Shaping a minibinder against a DUF7674 protein

The surface covered by the binder was a mostly helical patch on a DUF7674 domain-containing protein from Pirellulaceae, where leucine, valine and tyrosine side chains lay among acidic groups.

Target sequence: MTFRTAFLDWARDAFPELEVEFLGASAENRLYSAFLAFRNHTQVAIDNQDSRRVEELFGMADRVLVCSYPEMRSLFHVVYVEDLKFHDERTKRSWALKLLSPSLRLERERSLPGLPCDET

Starting minibinder, 84 residues: MSLEEILRKVVRRFGRIDLKFRSERRGGKIIVYINLSKDEDRYQEILEIPLSGDEYDEEYVRENAKYILARFIGFYLDQLLERQ

Folding the sequences together gives this model.
Amino acid sequence: MTFRTAFLDWARDAFPELEVEFLGASAENRLYSAFLAFRNHTQVAIDNQDSRRVEELFGMADRVLVCSYPEMRSLFHVVYVEDLKFHDERTKRSWALKLLSPSLRLERERSLPGLPCDET
Amino acid sequence: MSLEEILRKVVRRFGRIDLKFRSERRGGKIIVYINLSKDEDRYQEILEIPLSGDEYDEEYVRENAKYILARFIGFYLDQLLERQ
Repeated sequence: MTFRTAFLDWARDAFPELEVEFLGASAENRLYSAFLAFRNHTQVAIDNQDSRRVEELFGMADRVLVCSYPEMRSLFHVVYVEDLKFHDERTKRSWALKLLSPSLRLERERSLPGLPCDET
Repeated sequence: MSLEEILRKVVRRFGRIDLKFRSERRGGKIIVYINLSKDEDRYQEILEIPLSGDEYDEEYVRENAKYILARFIGFYLDQLLERQ
């Protein structure tokens, strides 16, 4: 069983909207959909200041970084890592920066050439 | 930066992906027919770029191209799974 399969099984259990999505014709892009759901649920947890949930989700994100081969990791970088928001005074998101694992922090800092840095 | 330069820069992020595209101007926008391929897998999306005068927003192009490419990579990875 590959890590991609293990991750998709985990995501289907963790993110209920994927159960329905994976039954239909749109299931043809499951990994993209799973990474998108993962990012959205993580963002909600950050916005809700749910630190325990954020730590749990960042734990799985760290595992994705470690266990994914290059193309899968690149997809994860774009869909999940780049798009997490930590700078919004109204939602008080900056607390979550302290919960990034070393691998996630390094990946966030590896912005590809020509992409904006997630600063100030 | 030209449309071609933006698109090729985005594609380079993901390594060995072939990009072919053509574009046409229609009214207040550019229609870009994007073809991505890797190994035996082919993927097509259309990108519509709004114009202000003769200019377009480069960030808009870059961000939308980024997500088209991400969708292609997701498609490609799913095809690899099916071939196993």

Structures and outcomes alike were computed predictions, not assay measurements. The binder rested mainly on its second helix, assisted by a loop and its second strand. Each candidate made replacements in the baseline, the best binder so far, and residues below are the binder's unless assigned to the target.

The p.Phe75Ser and p.Leu77Lys variant showed greatly reduced predicted binding. In the second helix, Leu77 had packed against target Leu31, Tyr69, Glu71 and Met72, while Phe75 made a backbone hydrogen bond to target Asn29. The candidate could not be placed reliably, perhaps because lysine brought a charge into largely nonpolar surroundings.

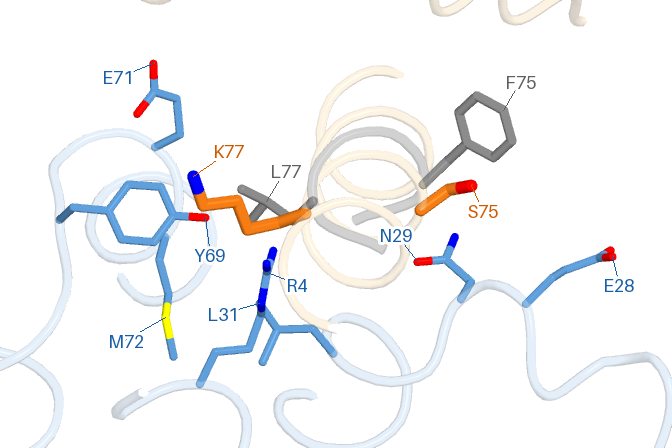
Replacements p.Leu77Lys and p.Phe75Ser on the earlier pose, with old side chains gray, new ones orange and target residues, including Asn29, Leu31 and Tyr69, blue. These views use one predicted model apiece and draw its polar contacts as dashes; the description keeps to bonds found in a majority of the models.

With p.Ile73Asn and p.Asp78Leu in place, predicted binding was far weaker than for the baseline. On the same helix, Ile73 had touched target Glu71 and Leu75, and Asp78 had hydrogen-bonded to the backbone of target Asn29 and Arg30. Asparagine is polar and a leucine side chain cannot accept hydrogen bonds, so either could explain why no dependable pose emerged.

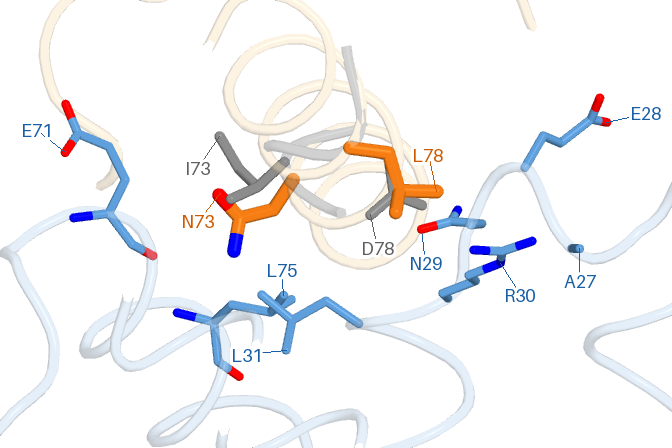
Replacements p.Asp78Leu and p.Ile73Asn on the earlier pose, with target Asn29, Arg30, Glu71 and Leu75.

Predicted binding after p.Lys38Arg moved neither up nor down. Arginine preserved the second strand's salt bridge to target Glu71, suggesting that either positive side chain served. Lys38 stayed.

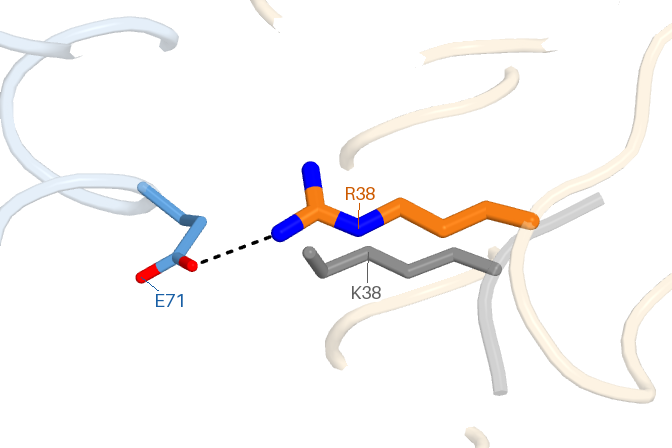
Replacement p.Lys38Arg beside target Glu71.

The p.Lys66Gln and p.Asp78Ile variant showed sharply reduced modelled binding, and its placement was uncertain. Lys66, in the second helix, had lain against target Val78 and paired with target Glu82 and Asp83. Glutamine could not form those salt bridges, nor isoleucine the aspartate's hydrogen bonds, and either loss may have mattered.

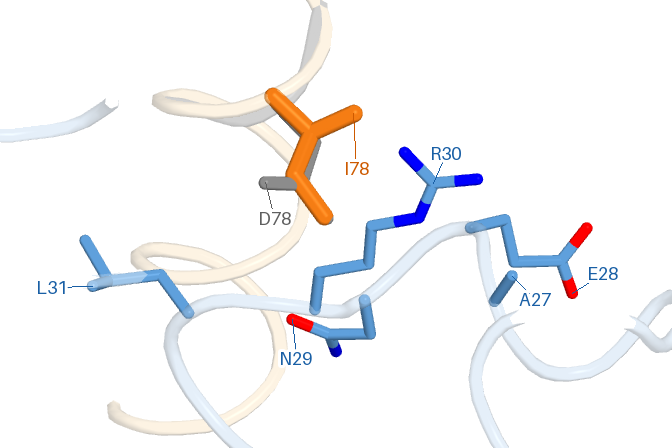
Replacement p.Asp78Ile on the earlier pose, with target Asn29 and Arg30.

With p.Ile73Val and p.Leu81Met in place, predicted binding was stronger, and this candidate became the baseline. Val73 still touched target Glu71 and Leu75. Near the helix end, Leu81 had only grazed target Arg4, whereas the longer, flexible methionine reached target Thr2 and Phe3. The pose shifted, bringing Phe14 against target Leu75 and Asp78 to the target's amino terminus. Neither replacement could be credited alone.

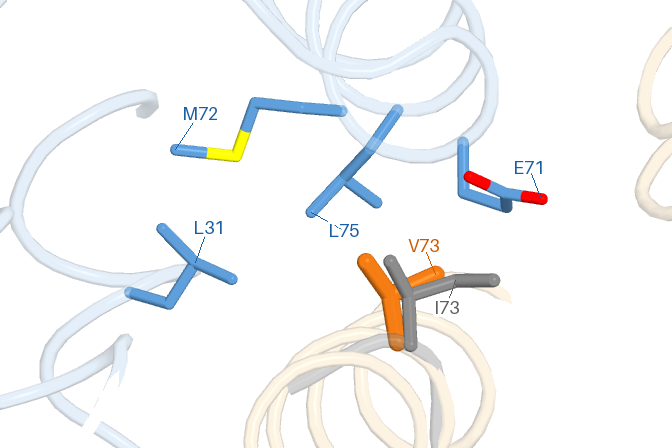
Replacement p.Ile73Val near target Glu71 and Leu75, with the old binder laid onto the new pose.

Computed binding after p.Leu77Tyr and p.Met81Leu moved steeply downward, leaving no trustworthy pose. Leu77 had fitted against target Phe3 and Tyr69. Tyrosine may have crowded that site, while the return to Leu81 may have sacrificed the methionine's reach.

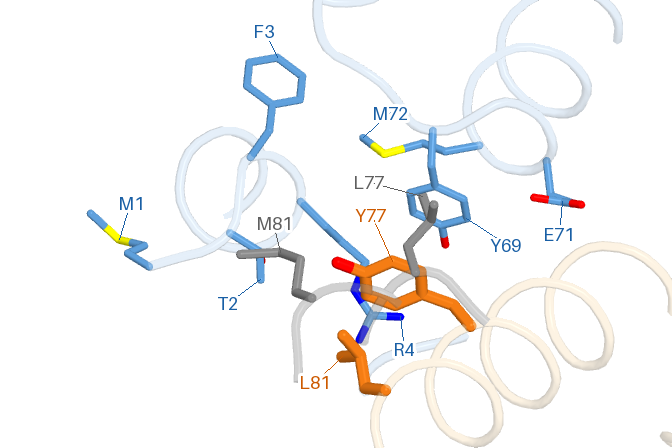
Replacements p.Leu77Tyr and p.Met81Leu with target Thr2, Phe3 and Tyr69.

The p.Phe14His and p.Asp78Lys variant showed much poorer predicted binding and no reliable arrangement. In the loop, Phe14 had covered target Glu71, Ser74, Leu75 and Val78. Asp78 had hydrogen-bonded to the backbone of target Phe3 and Arg4 and formed a salt bridge with that arginine. Lysine probably turned attraction into repulsion, and histidine offered a more polar ring for packing.

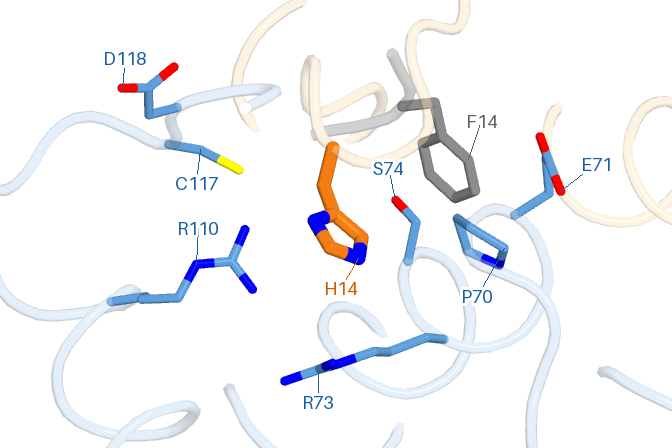
Replacement p.Phe14His with target Glu71, Ser74 and Arg110.

With p.Tyr67Leu and p.Tyr76Arg in the second helix, expected binding was about the same as for the baseline. Leu67 kept contact with target Tyr32 but lost a hydrogen bond to target Asn29, while Arg76 exchanged packing on target Glu71 for a salt bridge. Gains and losses may have balanced, and neither replacement was kept.

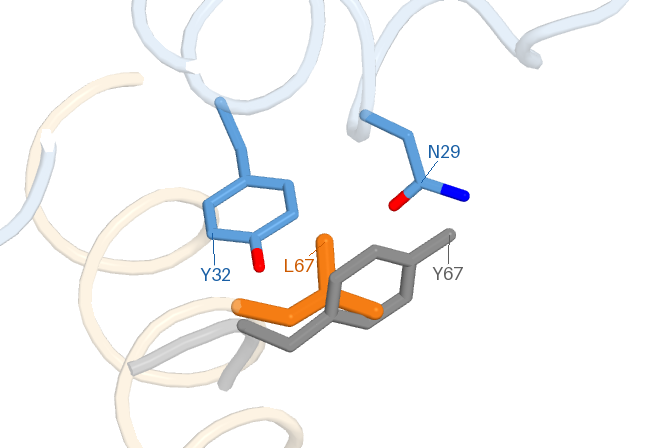
Replacement p.Tyr67Leu with target Asn29 and Tyr32.

Predicted binding after p.Arg12Ala and p.Tyr67Trp stayed about level, so the baseline stood. Position 12, in the first helix, made no steady contact with either side chain. Tryptophan, like leucine, touched target Tyr32 without bonding to target Asn29, suggesting that this bond was dispensable.

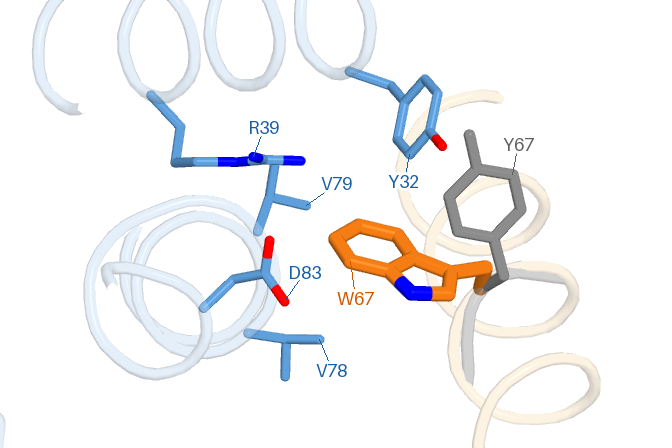
Replacement p.Tyr67Trp near target Tyr32 and Asp83, with the old binder laid onto the new pose.

The p.Glu63Arg and p.Phe75Ser variant showed essentially unchanged predicted binding and was set aside. In the second helix, position 63 lost a hydrogen bond to target Tyr32 but also shed a like-charge encounter with target Asp83. The pose shifted, and Ser75 made a backbone hydrogen bond to target Asn29, whereas Phe75 had merely brushed target Arg4. This tolerance of serine pointed to Lys77 as the first candidate's likelier problem, although the baselines differed.

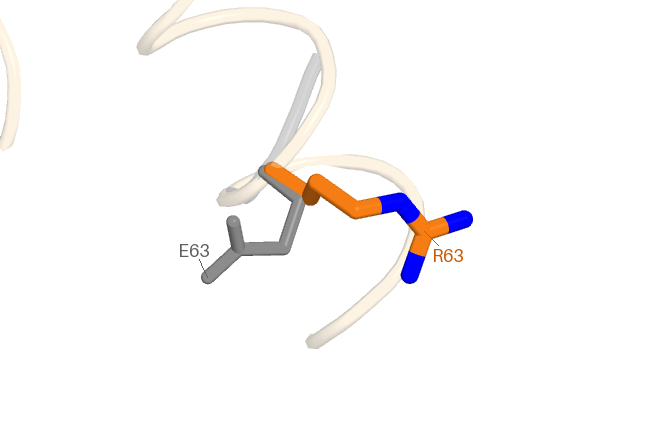
Replacement p.Glu63Arg, with the old binder laid onto the new pose.

With p.Ile17Leu in place, modelled binding was stronger, and the replacement was carried forward. Neither side chain at this loop position touched the target consistently. Elsewhere, Arg12 and Lys66 gained salt bridges to target Glu82, and Phe14 left target Val78. The effect was presumably indirect, since local contacts did not explain it.

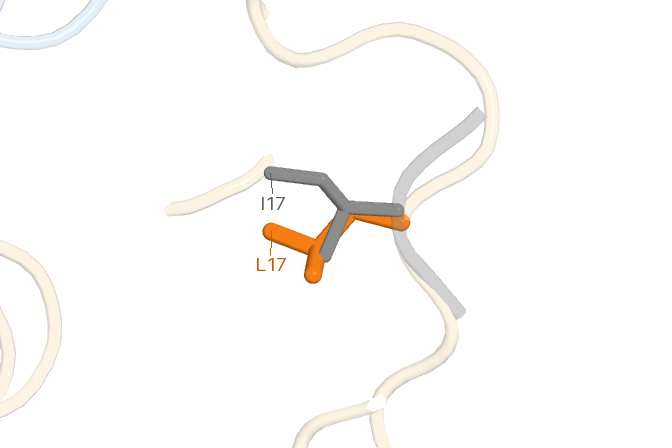
Replacement p.Ile17Leu in close-up.

Predicted binding after p.Lys66Leu and p.Leu77Phe fell far below the baseline, with no convincing pose. Leucine could not maintain the salt bridges to target Glu82 and Asp83, and an aromatic ring at 77 may again have been too bulky beside target Phe3 and Tyr69.

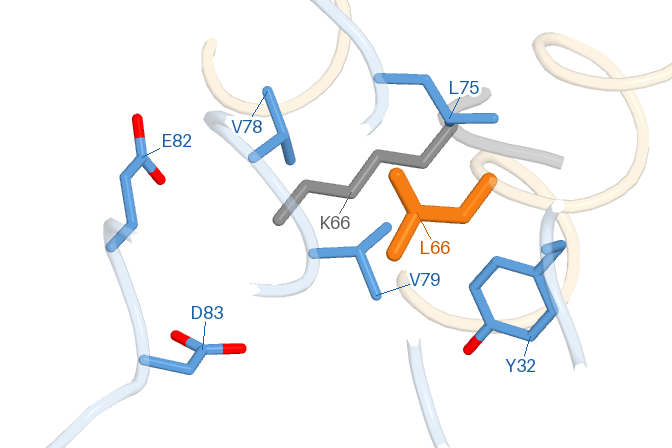
Replacement p.Lys66Leu with target Val78, Glu82 and Asp83.

The p.Lys9Leu variant showed greatly reduced computed binding. This first-helix position had no steady target contact before or after, yet the pose shifted, separating Arg12 from target Glu82 and Arg13 from target Ser74 and His77. Other contacts formed, and the cause of the rearrangement remained unclear.

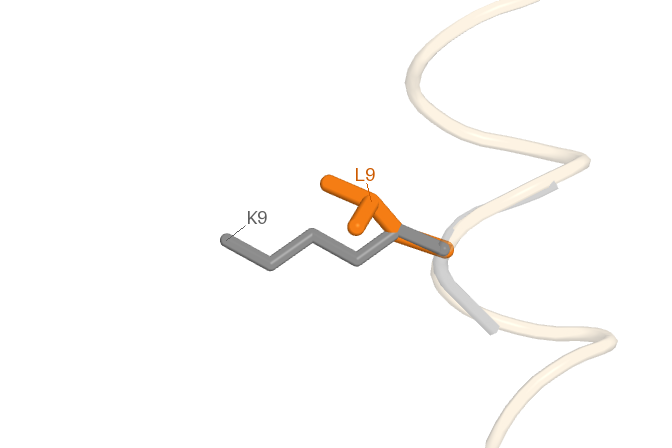
Replacement p.Lys9Leu, with the old binder laid onto the new pose.

With p.Arg13Val and p.Tyr67Thr in place, predicted binding was stronger, and both entered the baseline. In the loop, Arg13 had paired with target Asp118 but lay near the like charge of target Arg110. Valine kept the backbone hydrogen bond to target Ser74 and packed against target Ser74 and His77, while Thr67 only skimmed target Asn29 and Tyr32. Relief of repulsion was plausible, but neither replacement was tested alone.

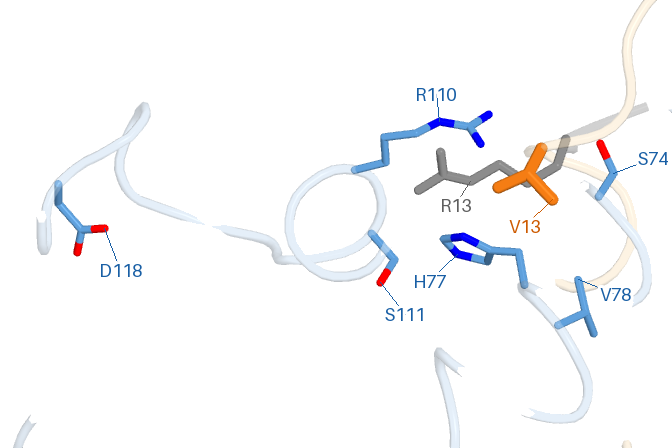
Replacement p.Arg13Val with target Ser74, His77, Arg110 and Asp118.

Modelled binding after p.Ala70Asn and p.Tyr76Lys moved sharply downward, and the binder's position became uncertain. Ala70, in the second helix, had nestled against target Tyr32 and Leu75, and Tyr76 against target Glu71. Because a positive residue at 76 had been tolerated earlier, the larger, polar asparagine was the likelier cause.

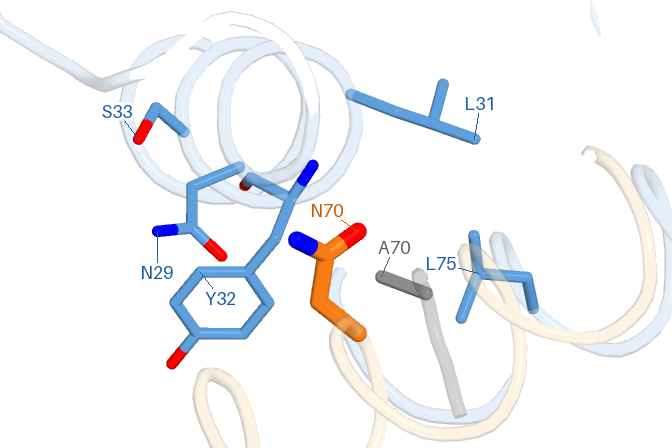
Replacement p.Ala70Asn on the earlier pose, with target Tyr32 and Leu75.

The p.Ala70Val variant showed reduced predicted binding. Valine kept both of the alanine's partners and also reached target Leu31. Extra nonpolar contact thus brought no benefit, which suggested a space too tight for a branched side chain.

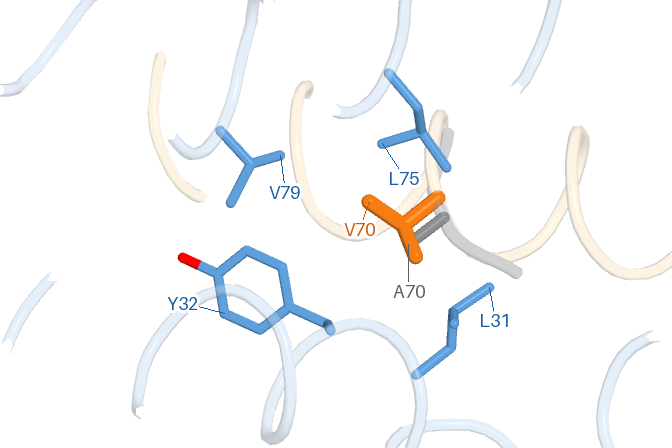
Replacement p.Ala70Val with target Leu31, Tyr32 and Leu75.

With p.Val13Arg and p.Met81Leu in place, expected binding was far weaker. Arg13 paired with target Glu82 instead of resting on target Ser74 and His77. Position 81 moved from target Phe3 to target Tyr69, which Leu80 no longer touched. Lost packing at either site could have been responsible.

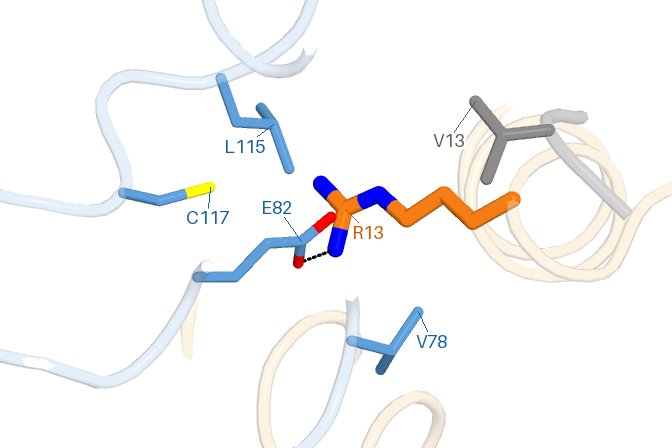
Replacement p.Val13Arg near target Val78 and Glu82, with the old binder laid onto the new pose.

Predicted binding after p.Lys38Gly dropped steeply. The strand lost its packing and salt bridge with target Glu71, and in the loop Val13 left target His77 and Phe14 left target Glu71. Given the tolerance of arginine, a long, positive side chain seemed important, although glycine may also have loosened the strand.

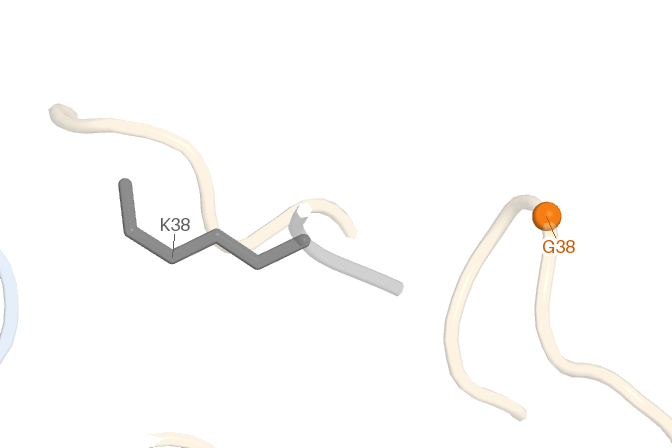
Replacement p.Lys38Gly, with the old binder laid onto the new pose.

The p.Val13Leu variant showed roughly unchanged predicted binding. Leucine retained the backbone hydrogen bond to target Ser74 and the contact with target His77, so either aliphatic residue appeared suitable. Val13 stayed.

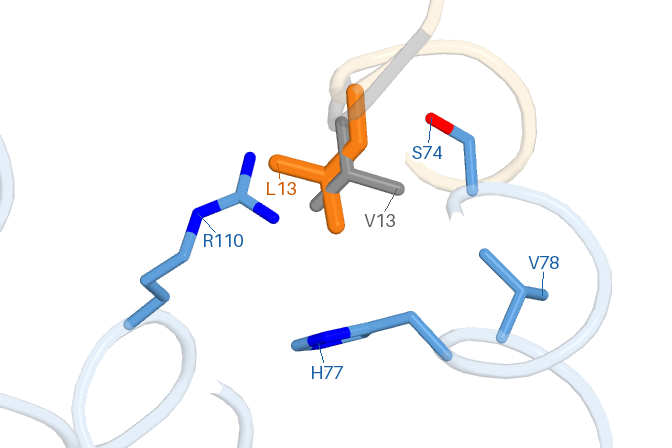
Replacement p.Val13Leu with target Ser74 and His77.

The best design carried p.Arg13Val, p.Ile17Leu, p.Tyr67Thr, p.Ile73Val and p.Leu81Met. Its interface was modelled with confidence, and its predicted binding was far better than at the start.

Final sequence: MSLEEILRKVVRVFGRLDLKFRSERRGGKIIVYINLSKDEDRYQEILEIPLSGDEYDEEYVRENAKTILARFVGFYLDQLMERQ

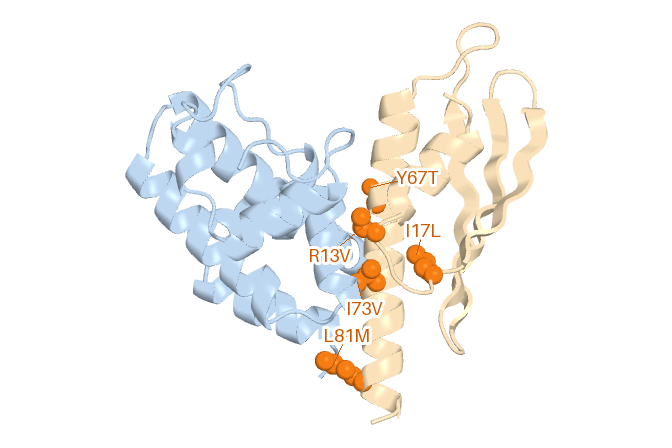
The final complex, with the target pale blue, the binder pale orange and side chains that differ from the start as orange spheres.

Against this target, the predictions favored a nonpolar helix face: a small alanine at 70 against target Tyr32 and Leu75, valine at 73 beside target Leu75, leucine at 77 against target Phe3 and Tyr69, and methionine at 81 reaching target Phe3. In the loop, they favored valine or leucine at 13, with Phe14, around target Ser74. Complementary charges completed the interface, with lysine or arginine at 38 for target Glu71, Lys66 for target Asp83, and Asp78 for target Arg4 and the nearby backbone. Positions 63, 67 and 75 appeared more permissive.

The predictions disfavored enlarging Ala70, stripping the side chain from 38 and putting leucine at 9. They also argued against charged or aromatic residues at 77, asparagine at 73 and loss of the original charge at 66 or 78, although those warnings rested on paired replacements.